Mutating a nanobody against a bacterial BrnT family toxin

The target, a BrnT family toxin, has the sequence: MAASFDWNPDKNRQLAEERGVTFERVVSSIERGGIVDVLEHPDQERCPGQMIYVVDIGQYLHLVPFVTTPDGTRFLKTIIPSRKAMRDYRRRP

The starting binder, a nanobody of 115 residues, has the sequence: EVQLVESGGGLVQAGESLRLSCAASGSLSYLIATGWYRQPPGKQREGVAAITSSGTPLYAESVKGRFAISKANAKNTVYLQMNSLRPEDTAVYYCKVQIAVSDYWGQGTQVTVSS

The two are predicted to dock like this:
């Protein structure tokens, strides 16, 4: 069964205005197979259970931190374009 | 595909313990979490406990202090230790594995707690 996604609508609006990217576009990319990796947040002491999607959006890799709520929903926190991810994953698998 | 094998259910008396197991096999790329859900008779399915791929446990308030979730790294197996069982814990317990954007469900195992 496909996962459900949610997010803060004010953050989504801010991302659209400042970066031209939205969580809807993230979800659309994920549904088309645009996930490159799923990582644990590097600071599990400060951010326990937080995970990160590495997602291809418009031929550029973005980090999308998320948490899973008790009902299984993936709550998306933000969308960060990543030069490091481009270097690490730029070759297609 | 992911295959799940649940085990450990049964009939017990109130105050006793059971240990449920969920062994996962198949394509487990991008594992997020494994958890347990239960459906009491005549009620909706509800979350019980989950453990993330990094080992972080999560519990429903109704089972905190009584249930403990853990995983065995080498066997792709998640355990639910259920202590101090009560008649209201009676339900079909389902294992769920979450990977990337897909969820996989086990077939369910019956737990019945008598007075």
């Amino acid at each position: 069964m496909a996962a459900s996604f949610d997010w803060n609508p004010d953050k989504n609006r801010q991302l659209a205005e400042e970066r031209g990217v939205t969580f809807e576009r993230v979800v659309s990319s994920i549904e088309r197979g645009g996930i490159v990796d799923v990582l644990e947040h590097p600071d599990q002491e400060r951010c326990p259970g937080q995970m990160i999607y590495v997602v291809d959006i418009g031929q550029y890799l973005h980090l999308v931190p998320f948490v899973t709520t008790p009902d299984g929903t993936r709550f998306l926190k933000t969308i960060i374009p990543s030069r490091k991810a481009m270097r690490d994953y730029r070759r297609r698998p | 595909e992911v295959q799940l094998v649940e085990s450990g259910g049964g009939l017990v008396q109130a105050g006793e313990s059971l240990r449920l197991s969920c062994a996962a096999s198949g394509s487990l790329s991008y594992l997020i979490a494994t958890g347990w859900y239960r459906q009491p008779p005549g009620k909706q399915r509800e979350g019980v406990a989950a453990i993330t791929s990094s080992g972080t446990p999560l519990y429903a308030e109704s089972v905190k202090g009584r249930f403990a979730i853990s995983k065995a790294n080498a066997k792709n197996t998640v355990y639910l230790q259920m202590n101090s069982l009560r008649p209201e814990d009676t339900a079909v317990y389902y294992c769920k594995v979450q990977i990337a954007v897909s969820d996989y469900w086990g077939q369910g195992t019956q737990v019945t707690v008598s007075s």

The site on the target takes in Met1 to Ala3 and Phe5, helical Ile30, the stretch from Ile35 to Val38, Glu40, the loop residues Gln44, Pro48 and Gly49, the strand residues Met51 and Tyr53, and a region running from Phe66 to Arg74. Both chains are numbered sequentially, with no antibody numbering scheme. All structures and binding effects here are computed, not measured. Each mutant is built on the best design so far, called the working design, and compared with it.

Tyr30Lys with Ser53Pro receives a predicted call of far better. The starting binder has no reliable modelled position on the target, whereas this mutant does. Its Lys30, in CDR1, hydrogen-bonds to the backbone of target Ile35 and lies against Ile35, Asp37 and Val38. Lysine suits such a spot, since its methylene chain can cover nonpolar surface while its amino group donates a hydrogen bond. Binder Pro53, in CDR2, only grazes target Glu40 and Met51 but may stiffen its loop. The credit cannot be divided, and both mutations enter the working design.

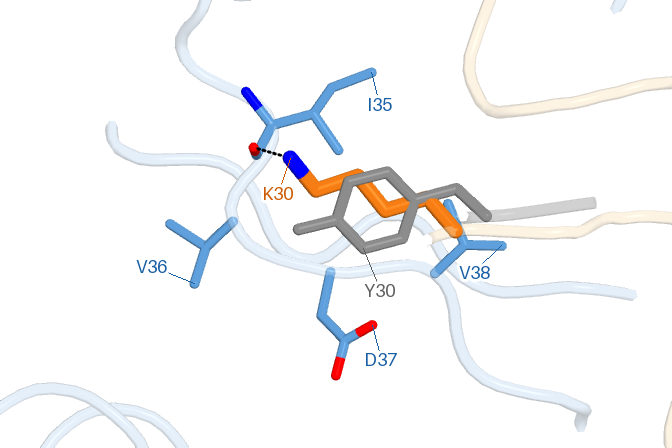
Tyr30Lys beside target Ile35, Val36, Asp37 and Val38, with the old side chain gray, the new one orange and target residues blue. These views use one predicted model apiece and draw its polar contacts as dashes; the text goes by what most predictions agree on, which may be fewer bonds.

Leu31Tyr and Ser102Ala, applied to this binder, yield a predicted looser binder of the target. In CDR1, Leu31 brushes target Val38 and Met51, but the larger tyrosine finds no lasting contact. In CDR3, Ala102 and Ile99 gain backbone hydrogen bonds to target Arg74. Meanwhile binder Lys30 loses its hydrogen bond and its contact with target Asp37 and Val38, which may outweigh those gains.

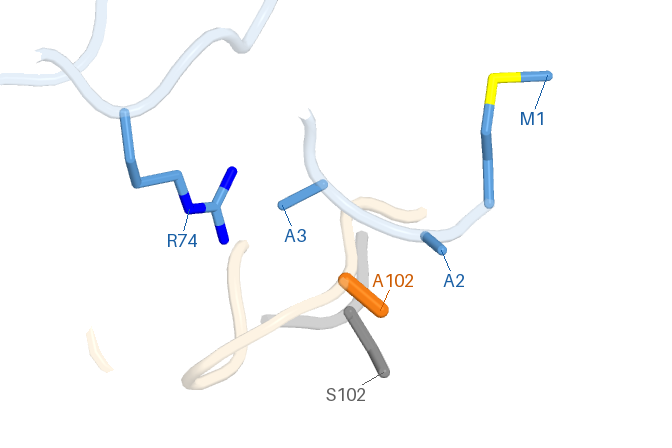
Ser102Ala with target Met1, Ala2, Ala3 and Arg74.

Per the model, Thr56Gln probably lowers affinity for the target. This CDR2 threonine rests against target Gln44, and the glutamine meets Pro48 instead. A longer, more flexible side chain may pay more to be held still, with no new hydrogen bond in return.

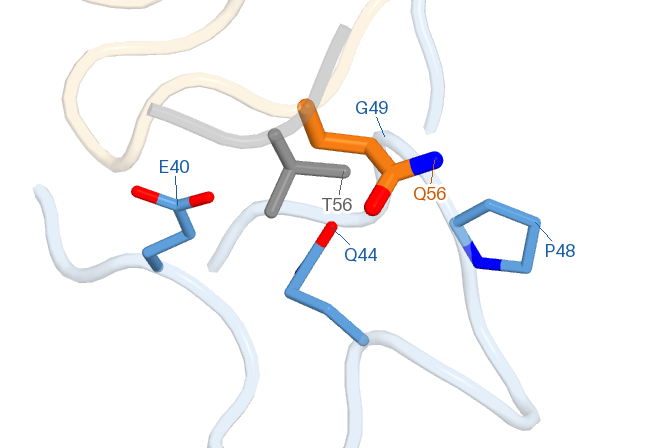
Thr56Gln with target Glu40, Gln44, Pro48 and Gly49.

The mutant carrying Thr52Ile and Ser54Lys shows greatly reduced predicted binding. Both original CDR2 side chains hydrogen-bond to target Glu40, as hydroxyls readily do with a carboxylate. Binder Ile52 touches target Glu40, Gln44 and Met51 but cannot donate such a bond. Binder Lys54 keeps the backbone bond and lies against Glu40, yet forms no salt bridge. The binder's Lys30 also loses its hydrogen bond and much of its packing, so the damage extends beyond CDR2.

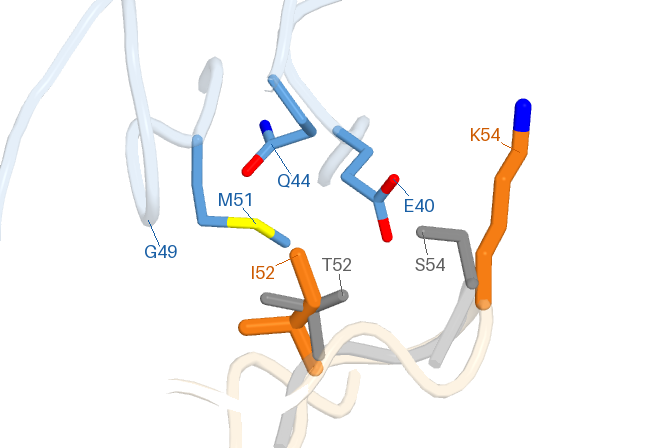
Thr52Ile and Ser54Lys with target Glu40, Gln44, Gly49 and Met51.

For Thr52Val alone, the predicted call is worse. Valine has nearly the shape of threonine, with a methyl in place of the hydroxyl, and it gives up target Glu40 for contact with Met51. Binder Ile32 and Gln98 gain contact with target Tyr53 and Arg74, respectively, but binder Lys96 comes near the like charge of Arg74. Taken with the previous mutant, this suggests that the hydroxyl at position 52 matters.

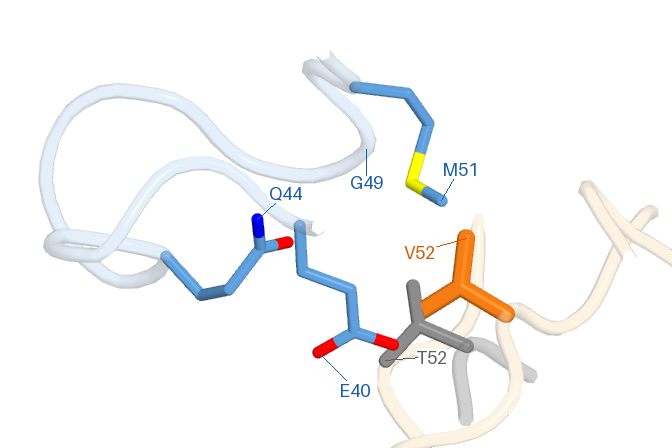
Thr52Val with target Glu40, Gln44, Gly49 and Met51.

Applied to the working design, Pro53His is predicted to yield a far looser binder. Like proline, histidine only skims target Glu40, and it no longer reaches Met51. Binder Ile32 gains contact with target Val38, while binder Lys30 loses its hydrogen bond and its contact with target Asp37. Since proline touches so little, its value plausibly lies in restraining the backbone between the binder's Thr52 and Ser54.

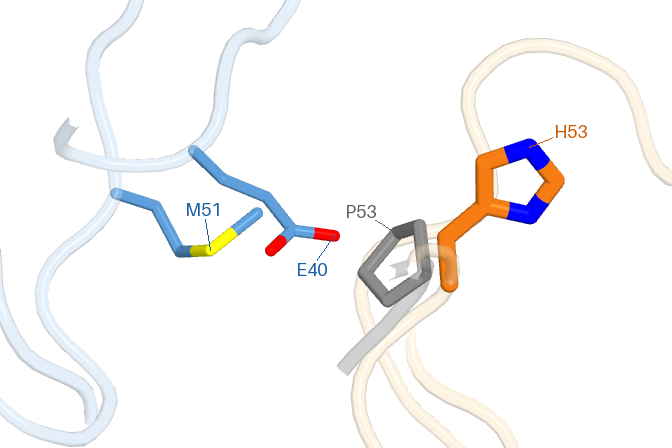
Pro53His with target Glu40 and Met51.

According to the model, Lys30Gln with Ser102Trp probably leaves affinity about the same. Binder Gln30 hydrogen-bonds to the backbone of target Val36 instead of Ile35, and keeps its packing only with Val38. Binder Trp102 lies against target Met1 and Ala2, where serine only brushes Met1 and Arg74. Each change may be neutral, or one may offset the other. Neither is kept.

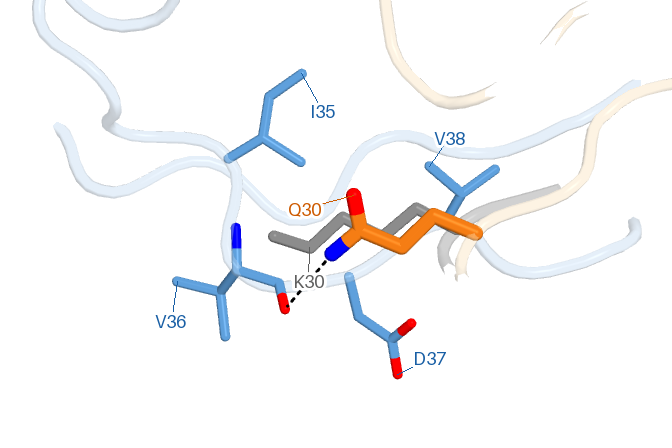
Lys30Gln with target Ile35, Val36, Asp37 and Val38.

The Lys30Gly mutant shows reduced binding in the prediction. With no side chain, this position loses the hydrogen bond to target Ile35 and retains only a faint touch on Val38. The single mutation suggests that lysine contributes in its own right, although glycine may also loosen CDR1.

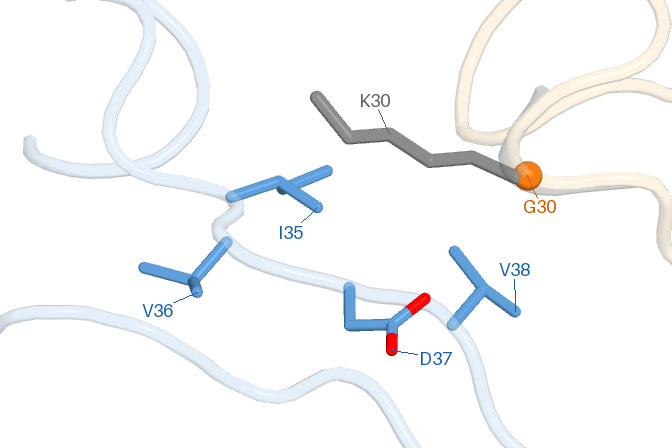
Lys30Gly with target Ile35, Val36, Asp37 and Val38.

Lys30Gly combined with Leu58Gln draws a computed call of worse. The glycine gives up the same contacts as before. In CDR2, Leu58 sits against target Pro48 and Gly49, a largely nonpolar surface that the polar glutamine scarcely meets. Because Lys30Gly is unfavorable by itself, the cost of Leu58Gln remains uncertain.

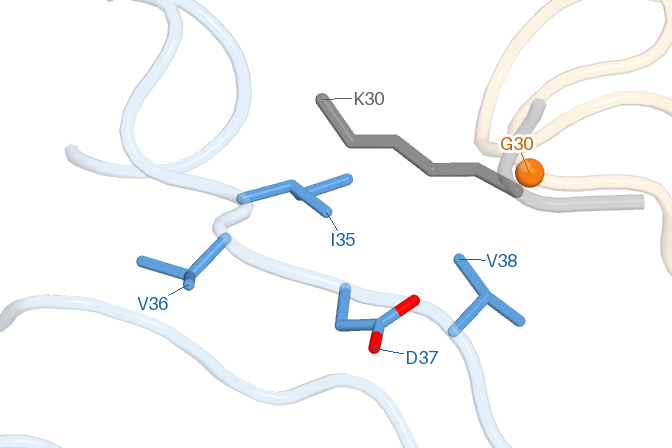
Lys30Gly, from the double mutant, with target Ile35, Val36, Asp37 and Val38.

Ile32Gln and Pro53Asn together yield what is modelled as a far looser binder. The mutant cannot be placed reliably on the target, so there are no new contacts to read. In the working design, Ile32 of CDR1 lies against target Phe66, a good nonpolar match. Making it polar could be harmful, as could freeing the CDR2 backbone, and this pair does not separate the two.

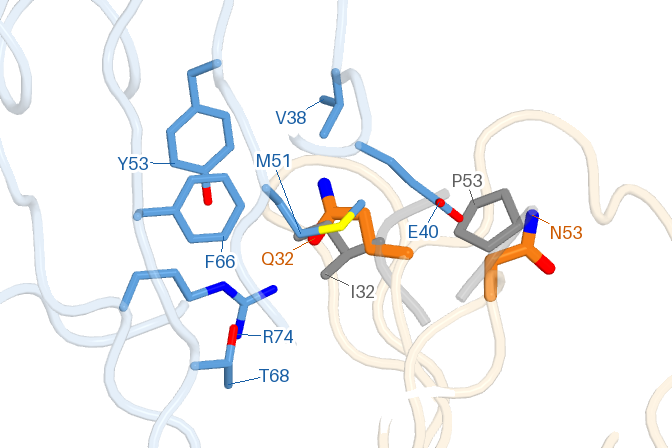
Ile32Gln and Pro53Asn with target residues including Glu40, Met51, Tyr53 and Phe66.

Per the model, Lys30Ile probably lowers affinity sharply. The isoleucine still meets target Asp37 and Val38 but cannot hydrogen-bond to the backbone of Ile35. CDR3 changes too: the backbone bond to target Arg74 passes from binder Ala100 to Ile99, and binder Val101 leaves target Phe5. Isoleucine fares worse than glycine does in the same design, so the missing hydrogen bond is unlikely to be the whole cause. A branched nonpolar group beside an aspartate may disturb the overall fit.

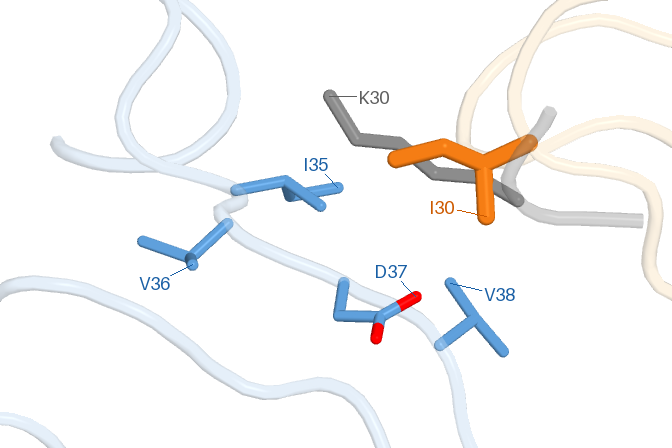
Lys30Ile with target Ile35, Val36, Asp37 and Val38.

The Val101Glu mutant shows improved predicted binding. Both side chains leave intact a hydrogen bond between the CDR3 backbone and that of target Ala3. Valine lies against target Phe5, Ile30 and Tyr53, whereas glutamate lies against target Ile30 and Ile35. Elsewhere, binder Gln98 gains a hydrogen bond to target Thr68, and the backbone of binder Ser102 gains one to target Arg74. An acid is an unexpected partner for isoleucines, so the benefit may come from how the loop settles. Glu101 joins the working design.

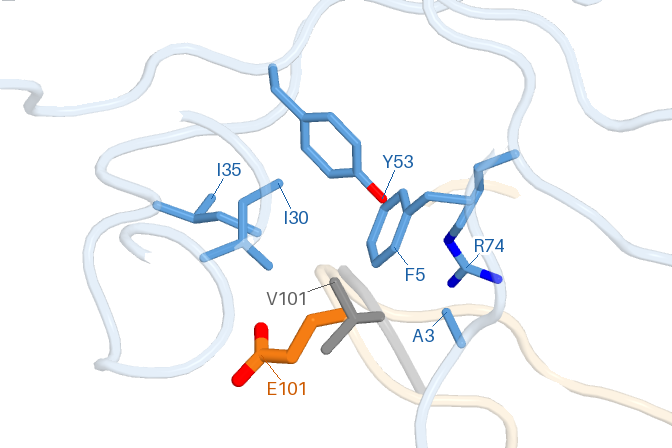
Val101Glu with target Ala3, Phe5, Ile30, Ile35, Tyr53 and Arg74.

Lys30Gly, now in the Glu101 background, receives a predicted call of far worse. Again only a slight touch on target Val38 remains. The binder's Ile32, Thr56 and Leu58 also lose their packing with target Met51, Gln44 and Pro48, respectively. Binder Tyr37 gains a hydrogen bond to the backbone of target Pro70, and binder Trp105 meets target Met1, but these do not compensate. The lysine appears to help seat CDR1 and CDR2 together.

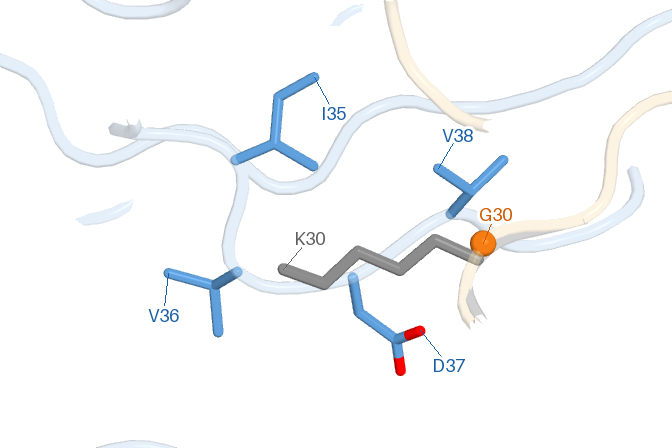
Lys30Gly in the Glu101 background, with target Ile35, Val36, Asp37 and Val38.

Gln98Leu, applied to this binder, yields predicted binding about equivalent to that of the working design. Leucine keeps this CDR3 position against target Thr68 but loses the hydrogen bond, while the binder's framework Tyr37 gains one to the backbone of target Pro70. The glutamine's bond seems dispensable, or at least replaceable. The working design keeps Gln98.

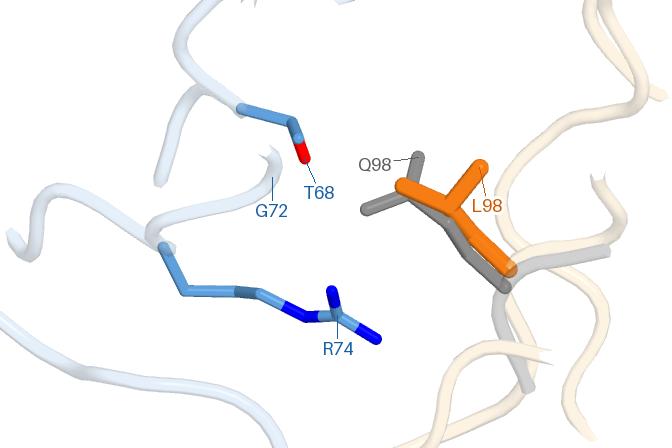
Gln98Leu with target Thr68, Gly72 and Arg74.

In the model, Leu31Ile probably weakens affinity for the target. Both isomers make only marginal contact with target Val38 and Met51, so the direct contacts do not explain the result. Binder Leu58 loses contact with target Gly49, and binder Gln98 loses its bond to target Thr68. Branching nearer the backbone may alter the shape of CDR1.

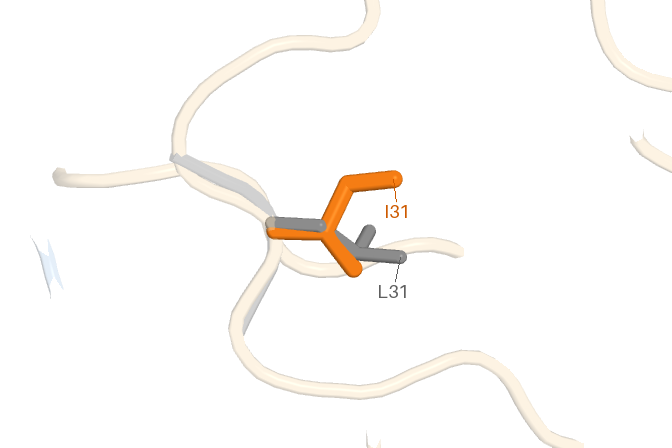
Leu31Ile, with no target residue near enough to be drawn.

The Glu101Asn mutant shows improved computed binding. Asparagine keeps the backbone pairing with target Ala3 and the packing against target Ile30 and Ile35. Binder Tyr37 gains the bond to the backbone of target Pro70, while binder Ile32 leaves target Met51 and binder Gln98 loses its bond to target Thr68. The contacts offer no clear reason for the gain, though a neutral amide may be easier than a carboxylate to place beside nonpolar residues. Asn101 is carried forward.

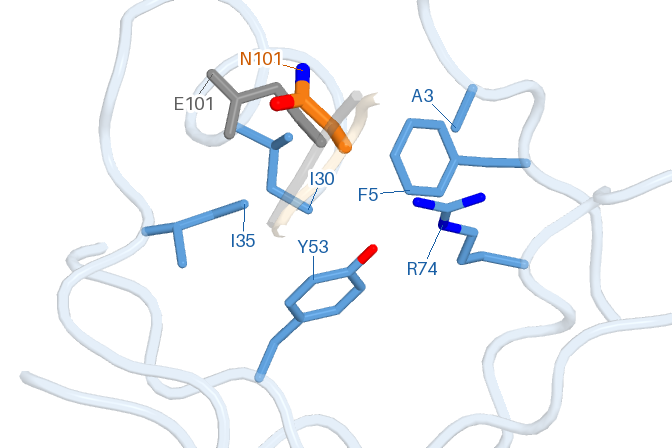
Glu101Asn with target Ala3, Phe5, Ile30, Ile35, Tyr53 and Arg74.

For Asp103Tyr, the predicted call is far worse. This CDR3 aspartate forms a salt bridge with target Arg74, and its backbone hydrogen-bonds to that of target Met1. With tyrosine, the model finds no dependable arrangement of the complex. The lost charge pair is a likely cause, although the bulky ring may contribute. Asp103 stays.

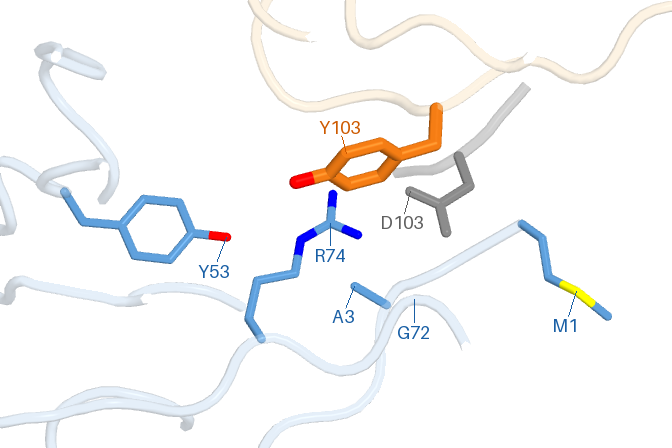
Asp103Tyr laid onto the earlier design's pose, with target Met1, Ala3, Tyr53, Gly72 and Arg74.

The best design overall carries Tyr30Lys, Ser53Pro and Val101Asn. It has a confidently modelled interface and is predicted to bind far better than the starting nanobody.

Its sequence is: EVQLVESGGGLVQAGESLRLSCAASGSLSKLIATGWYRQPPGKQREGVAAITPSGTPLYAESVKGRFAISKANAKNTVYLQMNSLRPEDTAVYYCKVQIANSDYWGQGTQVTVSS

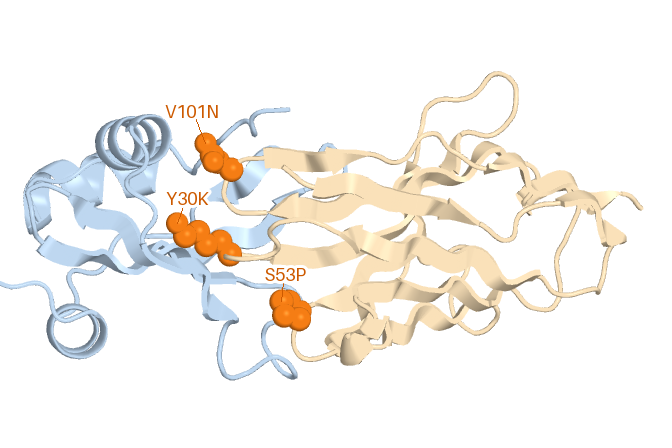
The final complex, with the target pale blue, the binder pale orange and the side chains that differ from the start as orange spheres.

Against this target, the predictions favor a binder that engages it with all three loops. CDR1 needs a long side chain with a hydrogen-bond donor at position 30, reaching the backbone around target Ile35. Lysine is best supported, and glycine and isoleucine are to be avoided. Leucine is preferred at 31, and Ile32 supplies a nonpolar partner for target Phe66. In CDR2, the predictions favor small hydroxyl side chains at 52 and 54 for target Glu40, with proline between them and a compact threonine at 56. Binder Leu58 covers target Pro48 and Gly49, though its importance is not isolated.

In CDR3, much of the contact runs through the backbone, from binder positions 100 to 103 to target Met1, Ala3, Tyr53 and Arg74. The predictions favor asparagine over glutamate or valine at 101, and aspartate at 103 to pair with target Arg74, while position 98 accepts either glutamine or leucine. Above all, they argue against trading the polar partners of the target's Ile35 backbone, Glu40 and Arg74 for nonpolar or aromatic side chains.